# Substitutions in a minibinder against a MarR-type protein

The target is an HTH marR-type domain-containing protein from Pseudomonadota.

Target sequence: MTTEETPLAPALKRTDRSLPIALLRARETLMIPVREMLLQSRITEQKYRVLRVVEESGPIEQTRIAQKACLHQPSLTRIMHALDRDGFLVRTTNEHDKRQTIAVITDAGRQLILEHTALSEDLFLRLENQFGTEKMDTLLDLLDELQQVQL

Starting binder sequence: HHHHKTPSDRRVEHLERVAEELRDFISQLIKQNGIHSPELDALAAEIDRLLEELRALVKQGGPAGNAGARAVAHKIFANYIKLRQLFKRLAA

Computed backbone of the complex, before any changes:
Amino acid sequence: MTTEETPLAPALKRTDRSLPIALLRARETLMIPVREMLLQSRITEQKYRVLRVVEESGPIEQTRIAQKACLHQPSLTRIMHALDRDGFLVRTTNEHDKRQTIAVITDAGRQLILEHTALSEDLFLRLENQFGTEKMDTLLDLLDELQQVQL
Amino acid sequence: HHHHKTPSDRRVEHLERVAEELRDFISQLIKQNGIHSPELDALAAEIDRLLEELRALVKQGGPAGNAGARAVAHKIFANYIKLRQLFKRLAA
């Protein structure tokens, strides 16, 4: 045991009341069944997330995908290469700015998304039924608002 | 009458769009592969019936229409999962 006076530790917020930790825990709970579904398809969570962003956005400049898919650029570059190689999206140079790369989903990429969408939507319907549809809508709205906070 | 669409309205409209795309994909999948069985045909027909119900419930709208639409969408997706499993077995 130490005999010297130790500064009092600052009061720690309970981990279930720490916003970053609460968000991490909620995400991991929801992602477990999603990852199991994606494992059967031999596509990673990150690859699927990129395809969903491109499908949802339509033709999209590659640097915009990183923000929307919550990926760092080195990871996105590797994923984009793999998806292009495997025929799930194509990349073209912007005619008006040769430094820009535009990504567009292919029919094969869209079919991959549809193949797994039934499983995903059914999972989220069960989640909505258990959690409550109004609570789910409120939560999604609050998460959008949280992203607009500028600190 | 003009209605302001609620999040619930937008959710069930999205579910209907997904269900429509899945139905079209089923038709393409069967046609392209030429695989037929009475069980496969029965699942596809049940999905068609449920999709007609879904369309009507989304058109009805409101809390009751939207609750029904979510329930029917769940049945469509469950039957689609069964259909895909059967198709993989028949294609093997």

All structures and effects on binding described here are predicted by a model, not measured in a laboratory.

## Mutant 1

Q: The starting binder is the first baseline. On its third helix, F77 rests against target A118, E121, D122 and L125, and I81 against target L119. What do F77N and I81Y do together?

A: By the model, this mutant is far less likely to bind, and the baseline stays. It has no reliable placement on the target. Asparagine probably gives up the ring's broad packing, and tyrosine may crowd the neighboring site, but their effects cannot be separated.

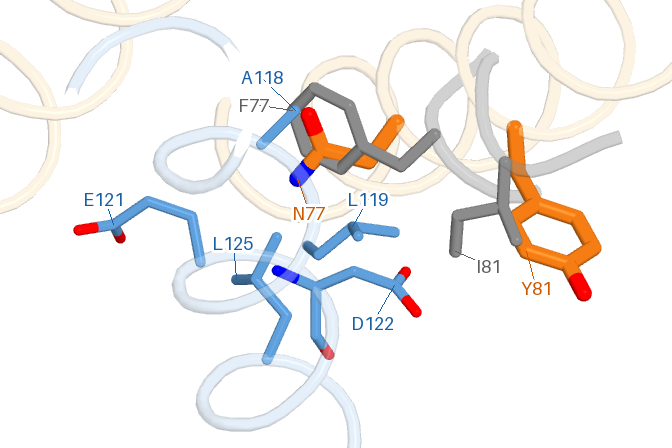
F77N and I81Y, with old side chains in gray, new ones in orange, and target A118, L119, E121, D122 and L125 in blue. Only one of the repeated predictions is pictured each time, with dashes for its possible hydrogen bonds; the discussion ignores those that don't recur across predictions.

## Mutant 2

Q: Binder E21 grazes target L114, and binder H74 hydrogen-bonds to target D122. What follows from E21M with H74R?

A: Predicted binding is about unchanged, so neither substitution is kept. M21 still only grazes target L114, while R74 leaves the hydrogen bond and lies against target L125. This may be a roughly even exchange.

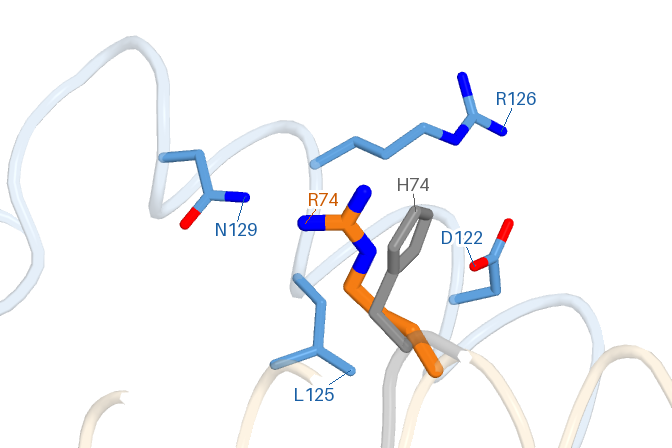
H74R beside target D122, L125, R126 and N129.

## Mutant 3

Q: On the binder's first helix, R11 forms salt bridges with target E121 and E128, and L22 sits against target L114 and A118. How does R11E with L22Q fare?

A: Binding becomes far less likely in the model, and the pair is dropped. No dependable complex emerges. E11 plausibly repels the target's glutamates, while Q22 brings a polar amide to a nonpolar patch. Either could be responsible.

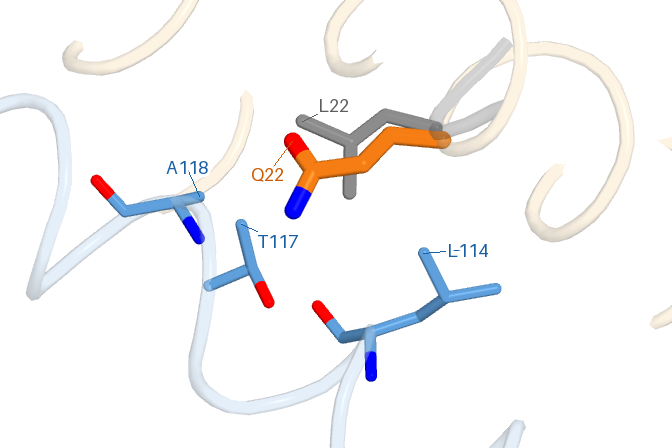
L22Q, laid onto the baseline's pose, with target L114, T117 and A118.

## Mutant 4

Q: Binder V18, on the first helix, touches target T117, and binder R84, on the third, forms a salt bridge with target E115. What happens with V18Y and R84H?

A: The model rates this mutant less likely to bind, and the baseline stands. Y18 keeps the T117 contact and hydrogen-bonds to target R52, and binder I81 reaches target A118. However, H84 meets E115 without a salt bridge, and binder H14 loses its hydrogen bond to target E121. These losses may outweigh the gains.

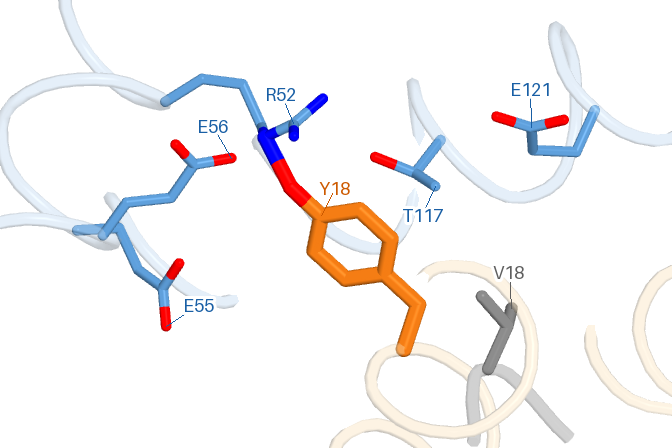
V18Y among target R52, E55, E56, T117 and E121.

## Mutant 5

Q: On the binder's third helix, H74 hydrogen-bonds to target D122, while L83 has no lasting target contact. What comes of H74R with L83M?

A: This mutant is more likely to bind, by the model, and becomes the baseline. R74 lies against target L125, M83 stays off the interface, and binder I81 gains contact with target A118. Since H74R brings no gain alongside E21M, M83 may help indirectly, but the contacts do not explain the difference.

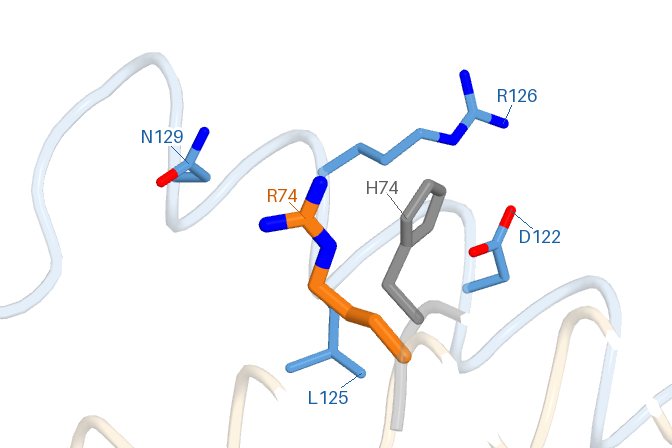
H74R with target D122, L125, R126 and N129.

## Mutant 6

Q: Binder H36 lies in a loop without steady target contact, and binder R84 rests on target E115 in a salt bridge. What do H36K and R84Q do?

A: The predicted chance of binding stays about level, and the baseline is retained. K36 finds no partner, and Q84 touches E115 without pairing charges. Binder L22 gains target T117, binder F25 trades target Q111 for E55 and I113, and binder Y80 leaves target A118. The charge at position 84 appears dispensable here.

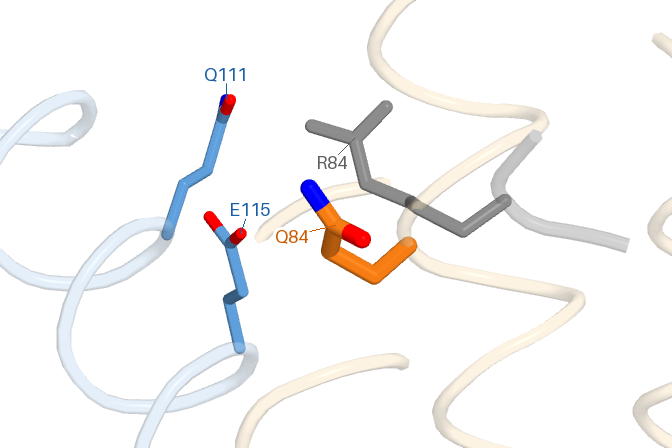
R84Q near target Q111 and E115.

## Mutant 7

Q: Binder R11 pairs with target E121 and E128, and binder F77 covers target A118, E121 and L125. What is the effect of R11P with F77W?

A: The model finds binding far less likely, so both are discarded. It cannot settle on a bound arrangement. Proline removes the positive charge and may distort the first helix, while tryptophan may be too bulky for the phenylalanine's site.

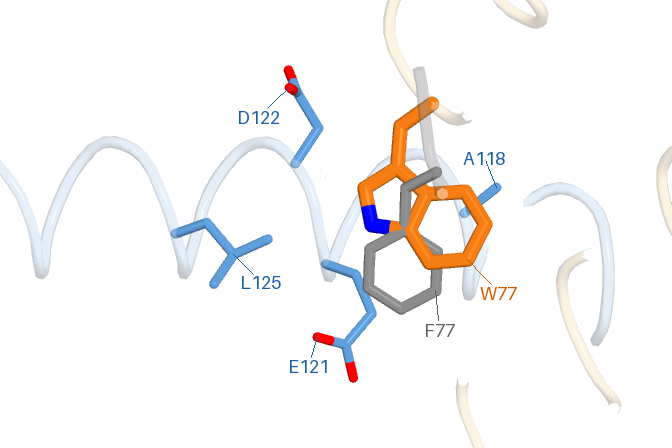
F77W beside target A118, E121, D122 and L125.

## Mutant 8

Q: Binder H14 hydrogen-bonds to target E121, and binder F77 lies over target A118, E121 and L125. What about H14N with F77W?

A: This mutant is predicted to be far less likely to bind and is set aside. The shorter N14 scarcely reaches E121. W77 keeps the old contacts and adds target D122, and binder Y80 gains target E115. Yet binder I81 leaves A118, and binder R84 and K88 lose their salt bridges to E115. The larger ring may displace the third helix, though the lost hydrogen bond could also matter.

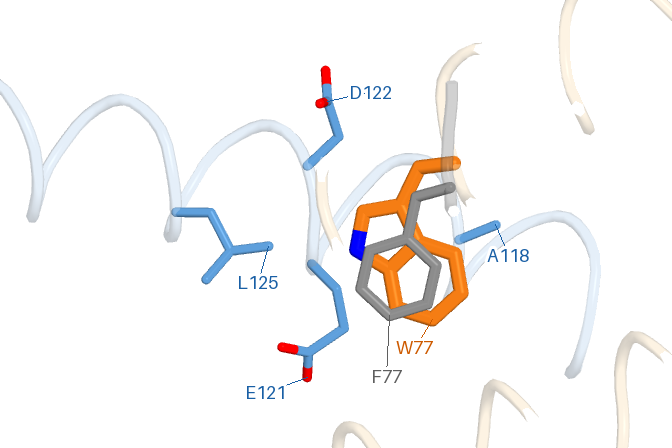
F77W with target A118, E121, D122 and L125.

## Mutant 9

Q: Along the binder's first helix, V18 contacts target T117 and L29 brushes target Q111. How do V18T and L29K change things?

A: By the model, binding is more likely, and both substitutions enter the baseline. K29 forms a salt bridge with target E115, as binder K88 loses its own. T18 only skims target T117 and E121, while binder L22 gains T117. Turning a little-used leucine into a charge partner is a plausible cause, though it is not tested alone.

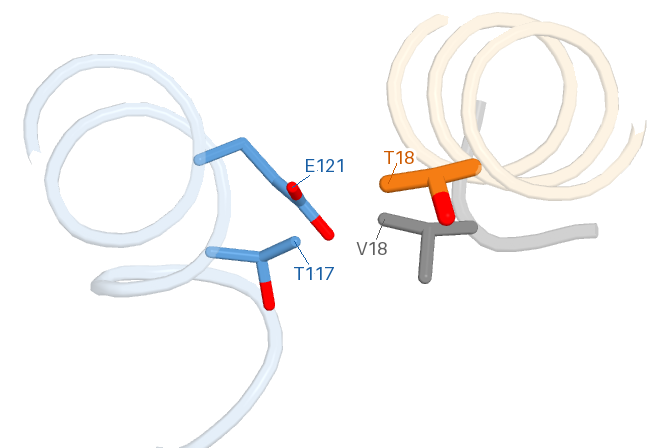
V18T next to target T117 and E121.

## Mutant 10

Q: Binder L15 and R74 both lean on target L125, and R74 also touches the like-charged target R126. What results from L15E with R74V?

A: The mutant is far less likely to bind in the prediction, leaving the baseline in place. No trustworthy pose is found. E15 would put a negative charge near target E121 and E128, and valine may be too short to cover L125. Any relief of repulsion from R126 seems insufficient.

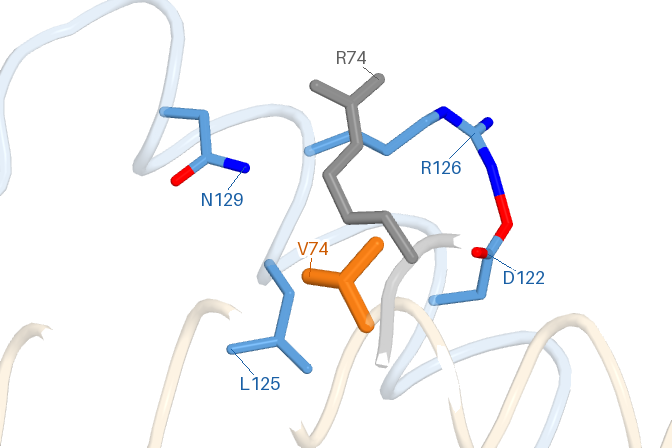
R74V near target D122, L125, R126 and N129.

## Mutant 11

Q: Binder R11 bridges to target E121 and E128, and binder F25 spreads across target Q111, L114 and E115. What do R11N and F25N bring?

A: They make binding far less likely, by the model, and are not kept. The binder's position becomes uncertain. Short, neutral asparagine presumably replaces neither arginine's charge nor phenylalanine's broad surface, loosening both ends of the first helix.

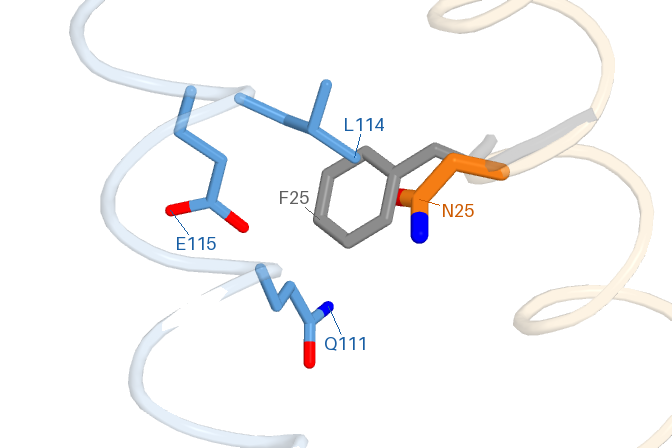
F25N facing target Q111, L114 and E115.

## Mutant 12

Q: Binder L22 nestles against target L114, T117 and A118. On the third helix, binder R70 touches target L125 and T133 and forms a salt bridge with target E128. How does L22M with R70T fare?

A: The model judges it far less likely to bind, and the baseline holds. There is no reliable complex to inspect. Threonine lacks arginine's reach and charge, and flexible methionine may fit less snugly than leucine, so even the conservative substitution cannot be cleared.

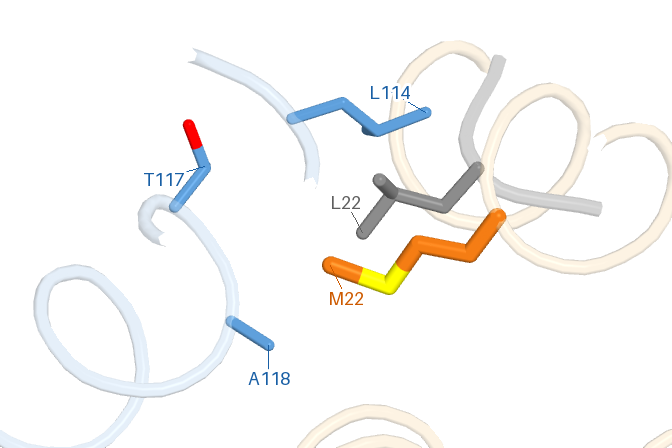
L22M beside target L114, T117 and A118.

## Mutant 13

Q: Binder F25 contacts target Q111, L114 and E115, and binder R74 contacts target L125 and R126. What happens with F25Y and R74P?

A: Binding is predicted to be far less likely, and the pair is rejected. Y25 keeps Q111 and L114 but leaves E115, and P74 touches only L125. Binder K29 loses its salt bridge to target E115, binder L22 leaves target T117, and binder F77 leaves target A118. Proline may bend the third helix, and tyrosine's hydroxyl may disturb the fit near E115.

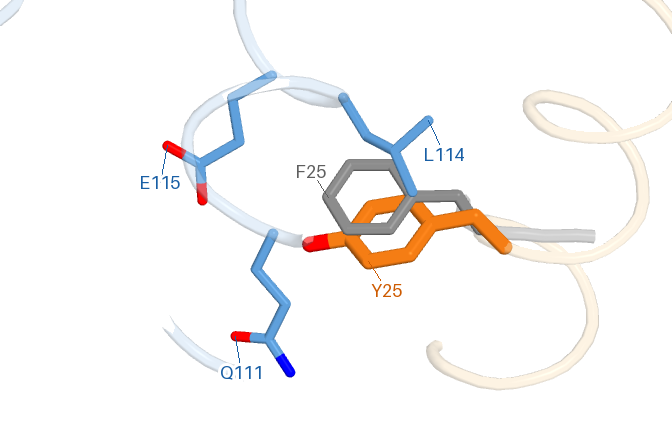
F25Y with target Q111, L114 and E115.

## Mutant 14

Q: Binder E21 pairs with target R110 and touches target L114, while binder R84 now hydrogen-bonds to the backbone of target E115. What follows from E21L with R84E?

A: The mutant is about as likely to bind as the baseline, by the model, and is not adopted. L21 keeps L114 without the salt bridge, and E84 makes only glancing contact with E115. Neither original charge seems essential, although opposing effects could cancel.

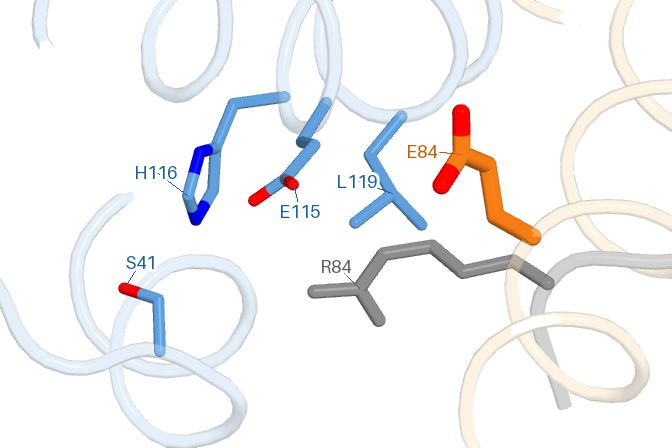
R84E near target S41, E115, H116 and L119.

## Mutant 15

Q: Binder S8, early in the first helix, has no lasting target contact, and binder R84 hydrogen-bonds to the backbone of target E115. What do S8Q and R84Q do?

A: The model makes this mutant more likely to bind, and it becomes the baseline. Q8 rests on target T133 and hydrogen-bonds to target D137. Q84 preserves the backbone bond, and binder T18 settles against target E121. Since R84Q brings no gain in mutant 6, Q8's longer reach is the likelier cause, though the backgrounds differ.

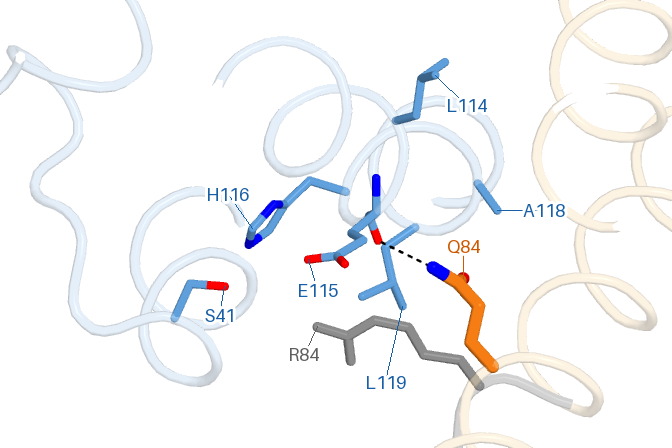
R84Q among target S41, L114, E115, H116, A118 and L119.

## Mutant 16

Q: Binder Q8 touches target T133 and hydrogen-bonds to target D137, and binder R70 lies along target L125 and T133. What is the effect of Q8F with R70V?

A: In the model, binding becomes far less likely, so the baseline remains. F8 has no steady partner, and V70 hardly reaches L125. Binder F77 gains target D122, but target E121 loses its salt bridge with binder R11 and its packing with binder T18. Both substitutions withdraw from T133, which may loosen this end of the interface.

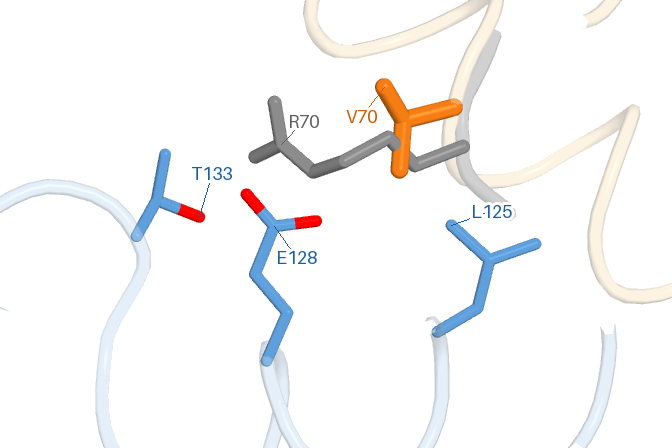
R70V near target L125, E128 and T133.

## Mutant 17

Q: Binder L15 sits against target L125, and binder K29 forms a salt bridge with target E115. What comes of L15R with K29N?

A: This mutant is less likely to bind, by the model, and is not kept. N29 loses touch with the target. R15 retains L125 and pairs with target E121 and E128, but binder R11 trades E121 for target D137, and binder H14 loses its bond to E121. R15 may merely take partners from its neighbors, leaving the loss at position 29 uncompensated.

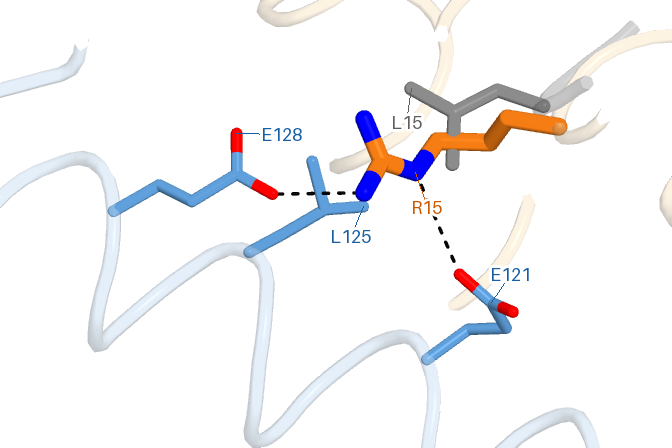
L15R with target E121, L125 and E128.

## What this target wants from a binder

The best design is mutant 15, which carries S8Q, V18T, L29K, H74R, L83M and R84Q. By the model, it is far more likely to bind than the starting binder, and its interface is predicted with confidence.

Final binder sequence: HHHHKTPQDRRVEHLERTAEELRDFISQKIKQNGIHSPELDALAAEIDRLLEELRALVKQGGPAGNAGARAVARKIFANYIKMQQLFKRLAA

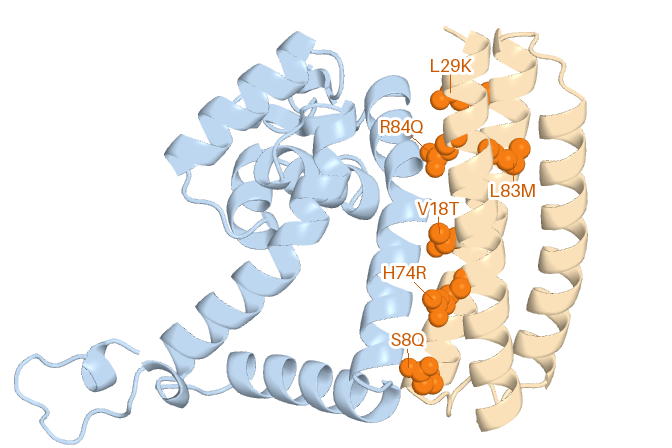
The final complex, with the target in pale blue, the binder in pale orange, and side chains that differ from the start as orange spheres.

Because the substitutions come in pairs, preferences at single positions are inferences. The predictions favor a closely fitted nonpolar center on the binder's first and third helices: L15 on target L125, L22 and F25 around target L114, and F77 and I81 around target A118.

Around that center, they favor positive or hydrogen-bonding side chains facing the target's acids. Binder R11 pairs with target E121 and E128, H14 with target E121, K29 with target E115, and Q8 with target D137. Long side chains at binder positions 70 and 74 reach target L125, while binder positions 21 and 84 appear more tolerant.

The predictions disfavor acids at binder positions 11 and 15, prolines within the contacting stretches of helix, and polar or larger replacements for the central phenylalanines. They also suggest avoiding new contacts that come at the cost of the existing network around target E121 and E115.